A binder for this site on the tissue inhibitor of metalloproteinase from Chitinophaga sp. CF418 faces a chemically mixed surface. Short stretches of strand and several loops present nonpolar side chains, charged groups and exposed backbone close together. A helical minibinder of 69 residues has to cover the nonpolar parts while supplying partners for the polar groups that it takes away from water.

The target sequence, which may be a single domain of the protein, is: MKINIKRFAFIKYTLTTLAFFLIKANAMGCDCVMYPVKHYVKQSKNIIVARVTEVVPLDSQLYTDNWRIVVEVTKVFKGNIKVKEQLIFIKNSNCGPRFTKNDEYLLFCYRKKRKYHVYDCSYSDRVSSDIIEKIEDELKDS

The starting binder is: MKFPEKWKEGNWKEVYELLEKLNKAKDPKEKRKIGAKIASLAYQLLAKHGPKAQQDYEAVKQIVKELLQ

Predicted complex (target, then binder):
Amino acid sequence: MKINIKRFAFIKYTLTTLAFFLIKANAMGCDCVMYPVKHYVKQSKNIIVARVTEVVPLDSQLYTDNWRIVVEVTKVFKGNIKVKEQLIFIKNSNCGPRFTKNDEYLLFCYRKKRKYHVYDCSYSDRVSSDIIEKIEDELKDS
Amino acid sequence: MKFPEKWKEGNWKEVYELLEKLNKAKDPKEKRKIGAKIASLAYQLLAKHGPKAQQDYEAVKQIVKELLQ
């Protein structure tokens, strides 16, 4: 009886400590299980290349990471977005890229209430010829 | 308020200059405009330079928060 109680309490304490570490890890960062590019090409509503024209905080007190990102579309791989269209993205997630003005980004994205959002776990990032080639290959085979 | 001397030169120089302006500003509307500009520049430095800029980014955010009070 005492032996079983002692081991149960140890397991309980260990599980509580492990749960605390898991919660802390989730709060500190983005955990994504990444699949091949073809997975995201099939899932995403829109796939574009766009140049960032504005990076504006949503909160004037500036202790939250909520951003309005304005882009100009330079290429469309998938979806109903048009080249040269100006889009507004809301970025309030630690997943995906951070944006710099004048740089081009590959964006796997969707529209909600006239604003755009990047899929959190995707290959959205600064333009890379390797990833774009894979996107083009997948779309050609579809 | 005194800001880290290391920011006077290099990538953070414009942020430093704006922090000095923010520190001297009196009008709450002007302070918020300067603060938003600082936030955007600091975020873009973090985006450009990656984890190496994380500590400076967090420090700038905290200083702006304090100056906007």

All structures and binding effects described here are computed predictions, and none has been measured. The binder meets the target with its second and third helices. Each design makes one substitution in the best binder so far, called the incumbent, and is compared with it.

## Design 1: K48R

Binder K48, on helix 2, only grazes target T100 and R126. Replacing it with arginine is expected to help, and K48R is carried forward. The new side chain rests against target T100. Arginine keeps the positive charge but ends in a broad, flat guanidinium group, which probably offers this loop more contact surface than lysine does.

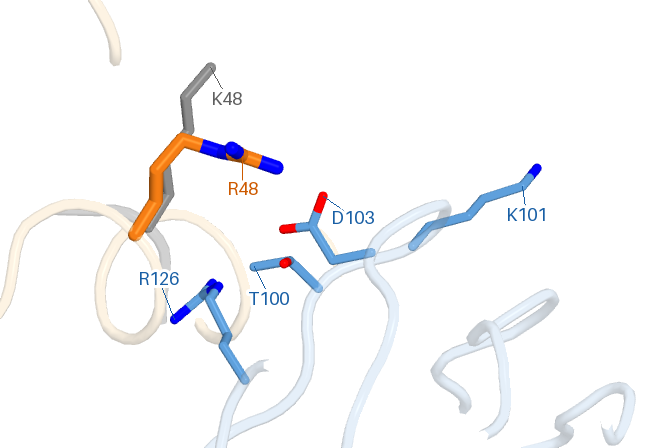
K48R beside target T100, K101, D103 and R126, with the old side chain in gray, the new one in orange and target residues in blue. These views use one predicted model apiece and draw its polar contacts as dashes; a bond that most other predictions lack is treated as absent in the text.

## Design 2: A36M

Binder A36, earlier in helix 2, lies against target P57. The methionine variant is a better predicted binder and becomes the incumbent. M36 keeps the proline contact and extends to target S60, while binder K65 loses its contact with target Y63. A flexible, unbranched side chain may fill space here that a methyl group cannot reach.

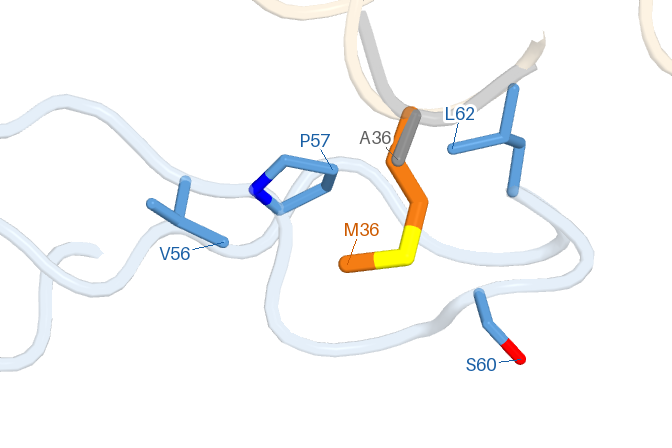
A36M with target V56, P57, S60 and L62.

## Design 3: L46Q

Binder L46, on helix 2, leans on target R98. Glutamine in its place is disfavored by the calculation and is not kept. Q46 still lies against R98 and even adds a hydrogen bond to it. That bond may not repay the cost of removing water from an amide, whereas leucine can cover the arginine's hydrocarbon stem without that cost.

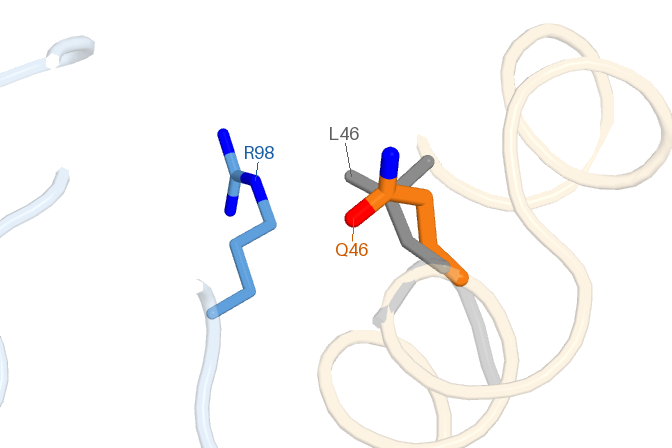
L46Q with target R98.

## Design 4: Y57N

On helix 3, binder Y57 forms a hydrogen bond to target D65. The change to asparagine is predicted to be severely damaging, so tyrosine stays. The variant has no reliable bound arrangement from which to read new contacts. Asparagine can also donate hydrogen bonds, but it is probably too short to reach the aspartate, and it gives up the ring's surface.

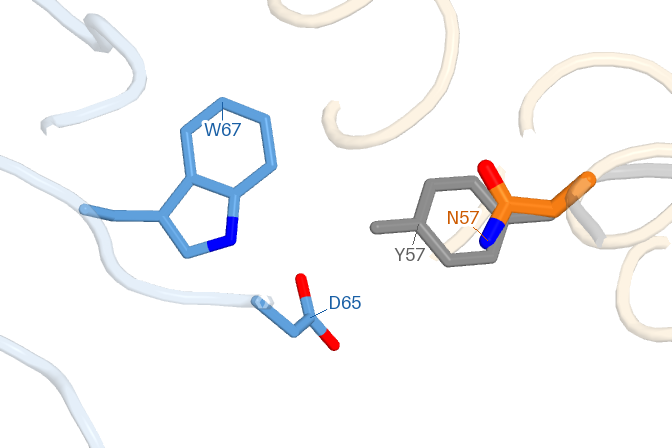
Y57N laid onto the earlier design's pose, with target D65 and W67.

## Design 5: Y43I

Binder Y43, on helix 2, nestles among target V55, W67, R98 and F99 and forms a hydrogen bond to the F99 backbone. With isoleucine there, the design is a far poorer predicted binder and is set aside. No dependable complex emerges. Isoleucine is nonpolar, but it has neither the ring that spans these residues nor a hydroxyl for the backbone, and both losses probably matter.

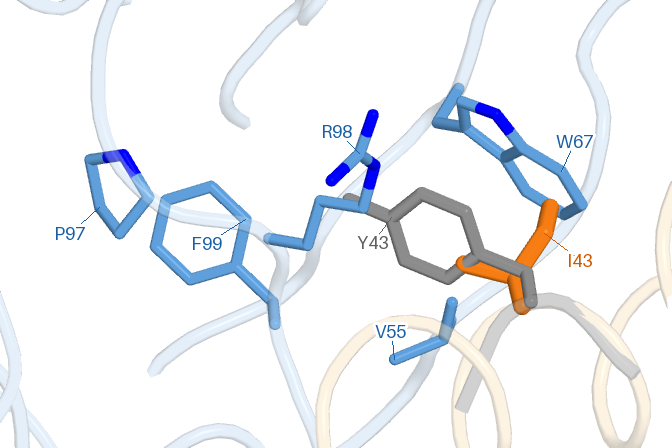
Y43I laid onto the earlier design's pose, with target V55, W67, P97, R98 and F99.

## Design 6: A47M

Binder A47, one helical turn beyond Y43, sits against target R98. Substituting methionine is expected to hurt greatly, and the incumbent stands. The calculation cannot place this variant on the target with confidence. If the helix approaches the loop closely enough for alanine to touch it, a long side chain may simply have no room.

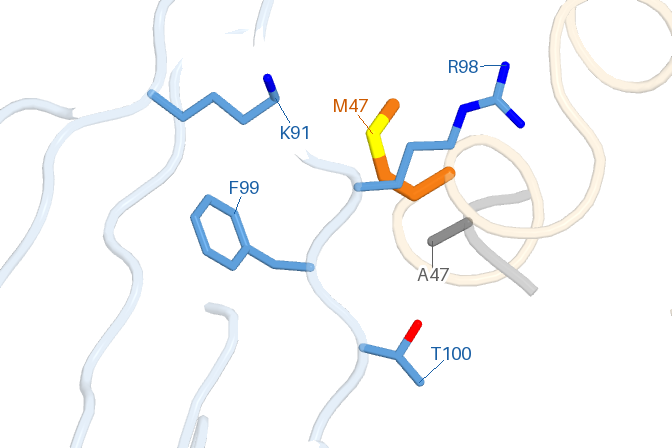
A47M with target K91, R98, F99 and T100.

## Design 7: L68K

Near the end of helix 3, binder L68 touched target L62 in the starting design but now only brushes target S60 and Q61. The calculation strongly disfavors lysine here, and leucine is retained. The variant lacks a well-defined binding position. Such slight contacts do not explain so large an effect, although leucine might support the binder's own helical packing.

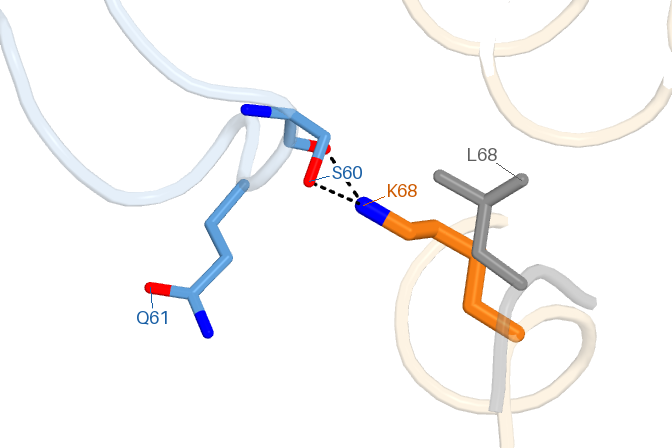
L68K with target S60 and Q61.

## Design 8: M36F

Phenylalanine replaces binder M36, which touches target P57 and S60. This substitution is predicted to be highly damaging and is dropped. F36 contacts target S60 and L62 but leaves P57. Elsewhere, binder K65 and L68 gain contacts with target Y63 and L62, respectively, while binder R48 loses target T100. The rigid ring may shift the binder across the site, giving up the proline contact that alanine and methionine both make.

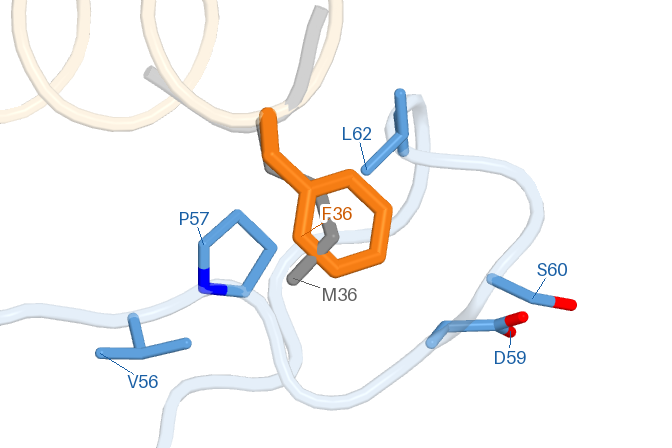
M36F with target V56, P57, D59, S60 and L62.

## Design 9: L68H

Histidine is tried at binder L68, which lies just within reach of target S60 and Q61. The result is a much poorer predicted binder, and the incumbent is unchanged. H68 makes no persistent target contact, though binder K65 regains target Y63. Again the contacts do not account for the penalty. Both replacements are more polar than leucine, which suggests a role for a nonpolar side chain here.

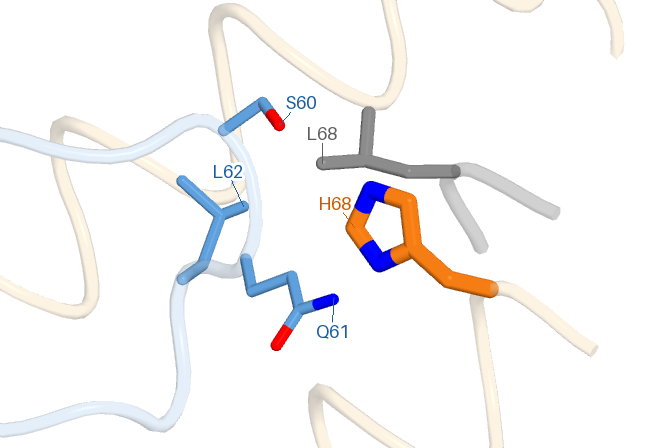
L68H with target S60, Q61 and L62.

## Design 10: L46A

Binder L46, which covers part of target R98, is shortened to alanine. The truncation is expected to hurt and is not adopted. A46 scarcely reaches R98, and the surrounding interface rearranges. Binder Q54 forms a hydrogen bond to R98, binder Y57 moves against it, and binder K61 touches target Y63. Meanwhile binder M36 loses target S60, and binder A39 and V64 lose target L62. Together with the glutamine result, this suggests that position 46 benefits from both size and nonpolar character.

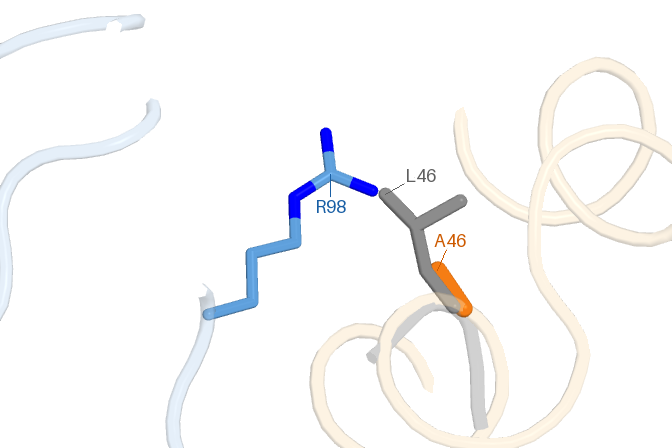
L46A with target R98.

## Design 11: K65R

In the incumbent, binder K65 on helix 3 rests against target L62. Arginine is predicted to be advantageous, and K65R is carried forward. R65 lies along target Q61, L62 and Y63 and forms a hydrogen bond to the L62 backbone. Binder M36 also gains contact with L62, and binder Y57 settles against target D65. The longer arginine probably suits this loop by combining surface coverage with a donor for a backbone carbonyl, enough to offset binder E58 approaching the like-charged target D65.

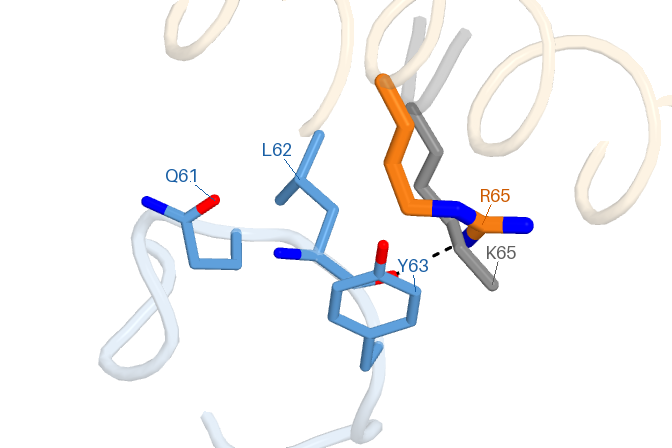
K65R with target Q61, L62 and Y63.

## Design 12: R65Y

Tyrosine replaces binder R65, which spans target Q61, L62 and Y63 and bonds to the L62 backbone. The design is heavily disfavored by the calculation, so arginine remains. Y65 touches only target Y63. The added contacts of binder M36 and Y57 disappear, as does the close approach of binder E58 to target D65. Pairing two aromatic rings appears to be a poor substitute for a flexible, positively charged side chain that can follow the loop.

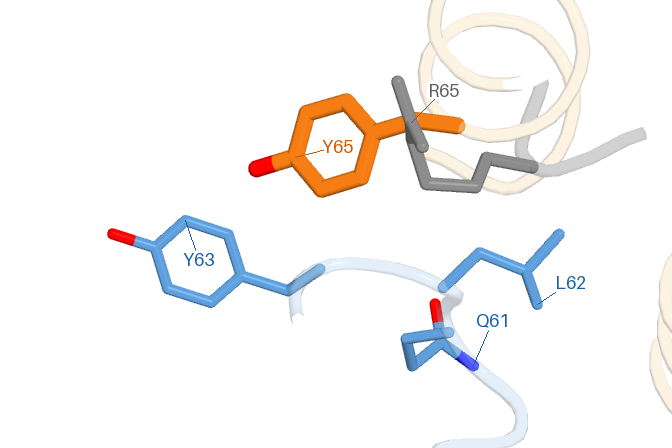
R65Y with target Q61, L62 and Y63.

## Design 13: Y43I

Isoleucine is tested at binder position 43 in the incumbent that now carries R65. The tyrosine still contacts target V55, W67, R98 and F99 and bonds to the F99 backbone. Its removal is again expected to hurt severely, and the substitution is discarded. As in design 5, no credible bound structure results. The added contacts on helix 3 apparently cannot compensate for losing this anchor.

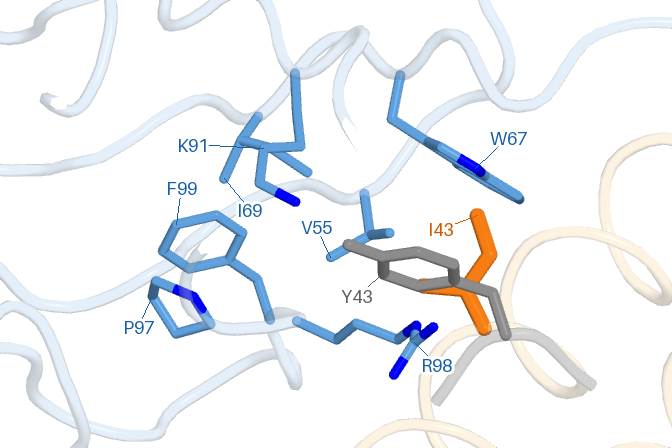
Y43I laid onto the earlier design's pose, with target V55, W67, I69, K91, P97, R98 and F99.

## Design 14: A47Q

Glutamine is introduced at binder A47, whose small side chain abuts target R98. This variant is a far poorer predicted binder, and alanine is kept. Its placement on the target is too uncertain to assign contacts. Polar glutamine and nonpolar methionine fare alike, so their shared bulk is the likelier problem.

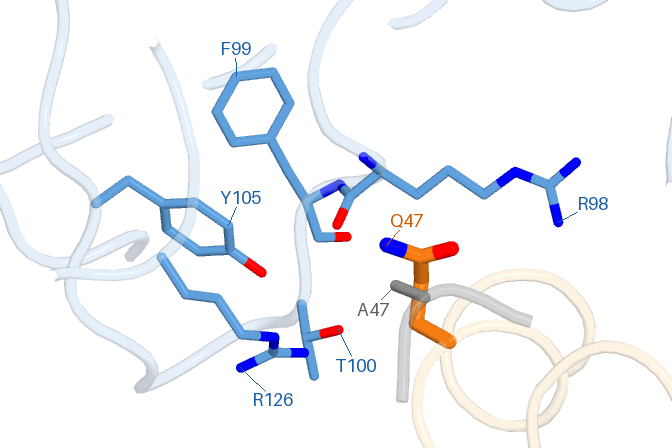
A47Q with target R98, F99, T100, Y105 and R126.

## Design 15: K61R

Binder K61, on helix 3, forms a salt bridge with target D65. The calculation favors arginine, and this design becomes the incumbent. R61 preserves the salt bridge, lies against target L62 and D65, and adds hydrogen bonds to the backbones of target L62 and T64. Binder M36 loses its L62 contact and binder R48 loses a salt bridge with target D103, but binder E58 no longer sits close to D65. The likely advantage is that a guanidinium group can donate hydrogen bonds in several directions within one plane, serving both the carboxylate and the loop backbone.

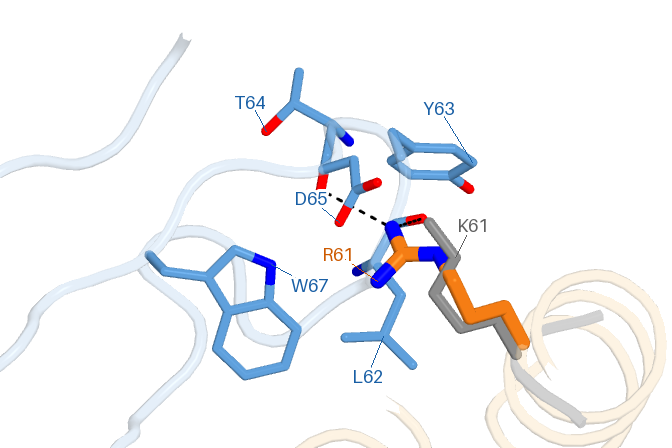
K61R with target L62, Y63, T64, D65 and W67.

## Design 16: M36A

Binder M36, in contact with target P57 and S60, is returned to its original alanine. The reversion is predicted to be tolerated, with essentially no change, and the incumbent keeps methionine. A36 retains P57 and gives up S60. The benefit seen in design 2 therefore seems to depend on context, perhaps because R61 and R65 now hold the same target loop.

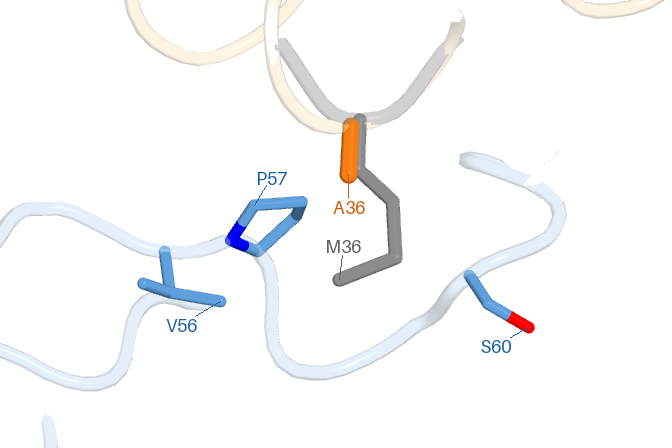
M36A with target V56, P57 and S60.

## The resulting binder

The best overall is design 15, which combines A36M, K48R, K61R and K65R. It is a far better predicted binder than the starting design, and its interface is modelled with confidence.

Its sequence is: MKFPEKWKEGNWKEVYELLEKLNKAKDPKEKRKIGMKIASLAYQLLARHGPKAQQDYEAVRQIVRELLQ

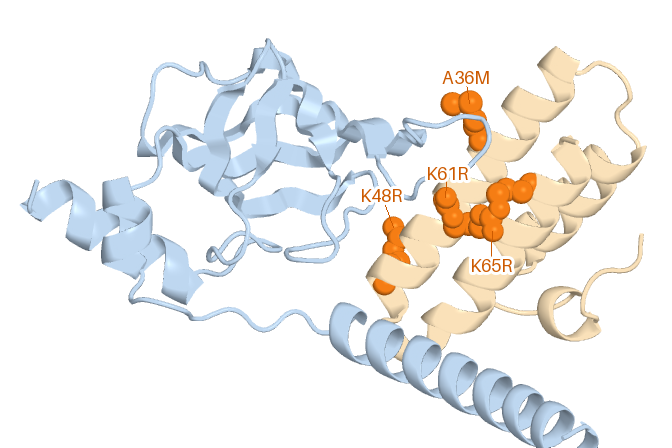
The whole final complex, with the target in pale blue, the binder in pale orange and side chains that differ from the start as orange spheres.

On helix 2, the predictions favor tyrosine at binder position 43, filling the patch of target V55, W67, R98 and F99 and bonding to its backbone. Beside target R98, they favor leucine at 46 and small alanine at 47, with arginine at 48 against target T100. Position 36 accepts alanine or methionine against target P57. Binder S40 and Q44 bond to the backbones of target V55 and K101, respectively, although neither was varied.

On helix 3, the calculations favor tyrosine at 57 for reaching target D65, and arginines at 61 and 65 that engage the loop from target L62 to D65 through backbone hydrogen bonds, surface contact and, for R61, a salt bridge. Leucine is preferred at 68 for reasons the contacts leave open. The changes to avoid, on these predictions, are shortening either tyrosine, adding bulk at 47, making 46 small or polar, making 68 polar or charged, and placing an aromatic ring at 36 or 65.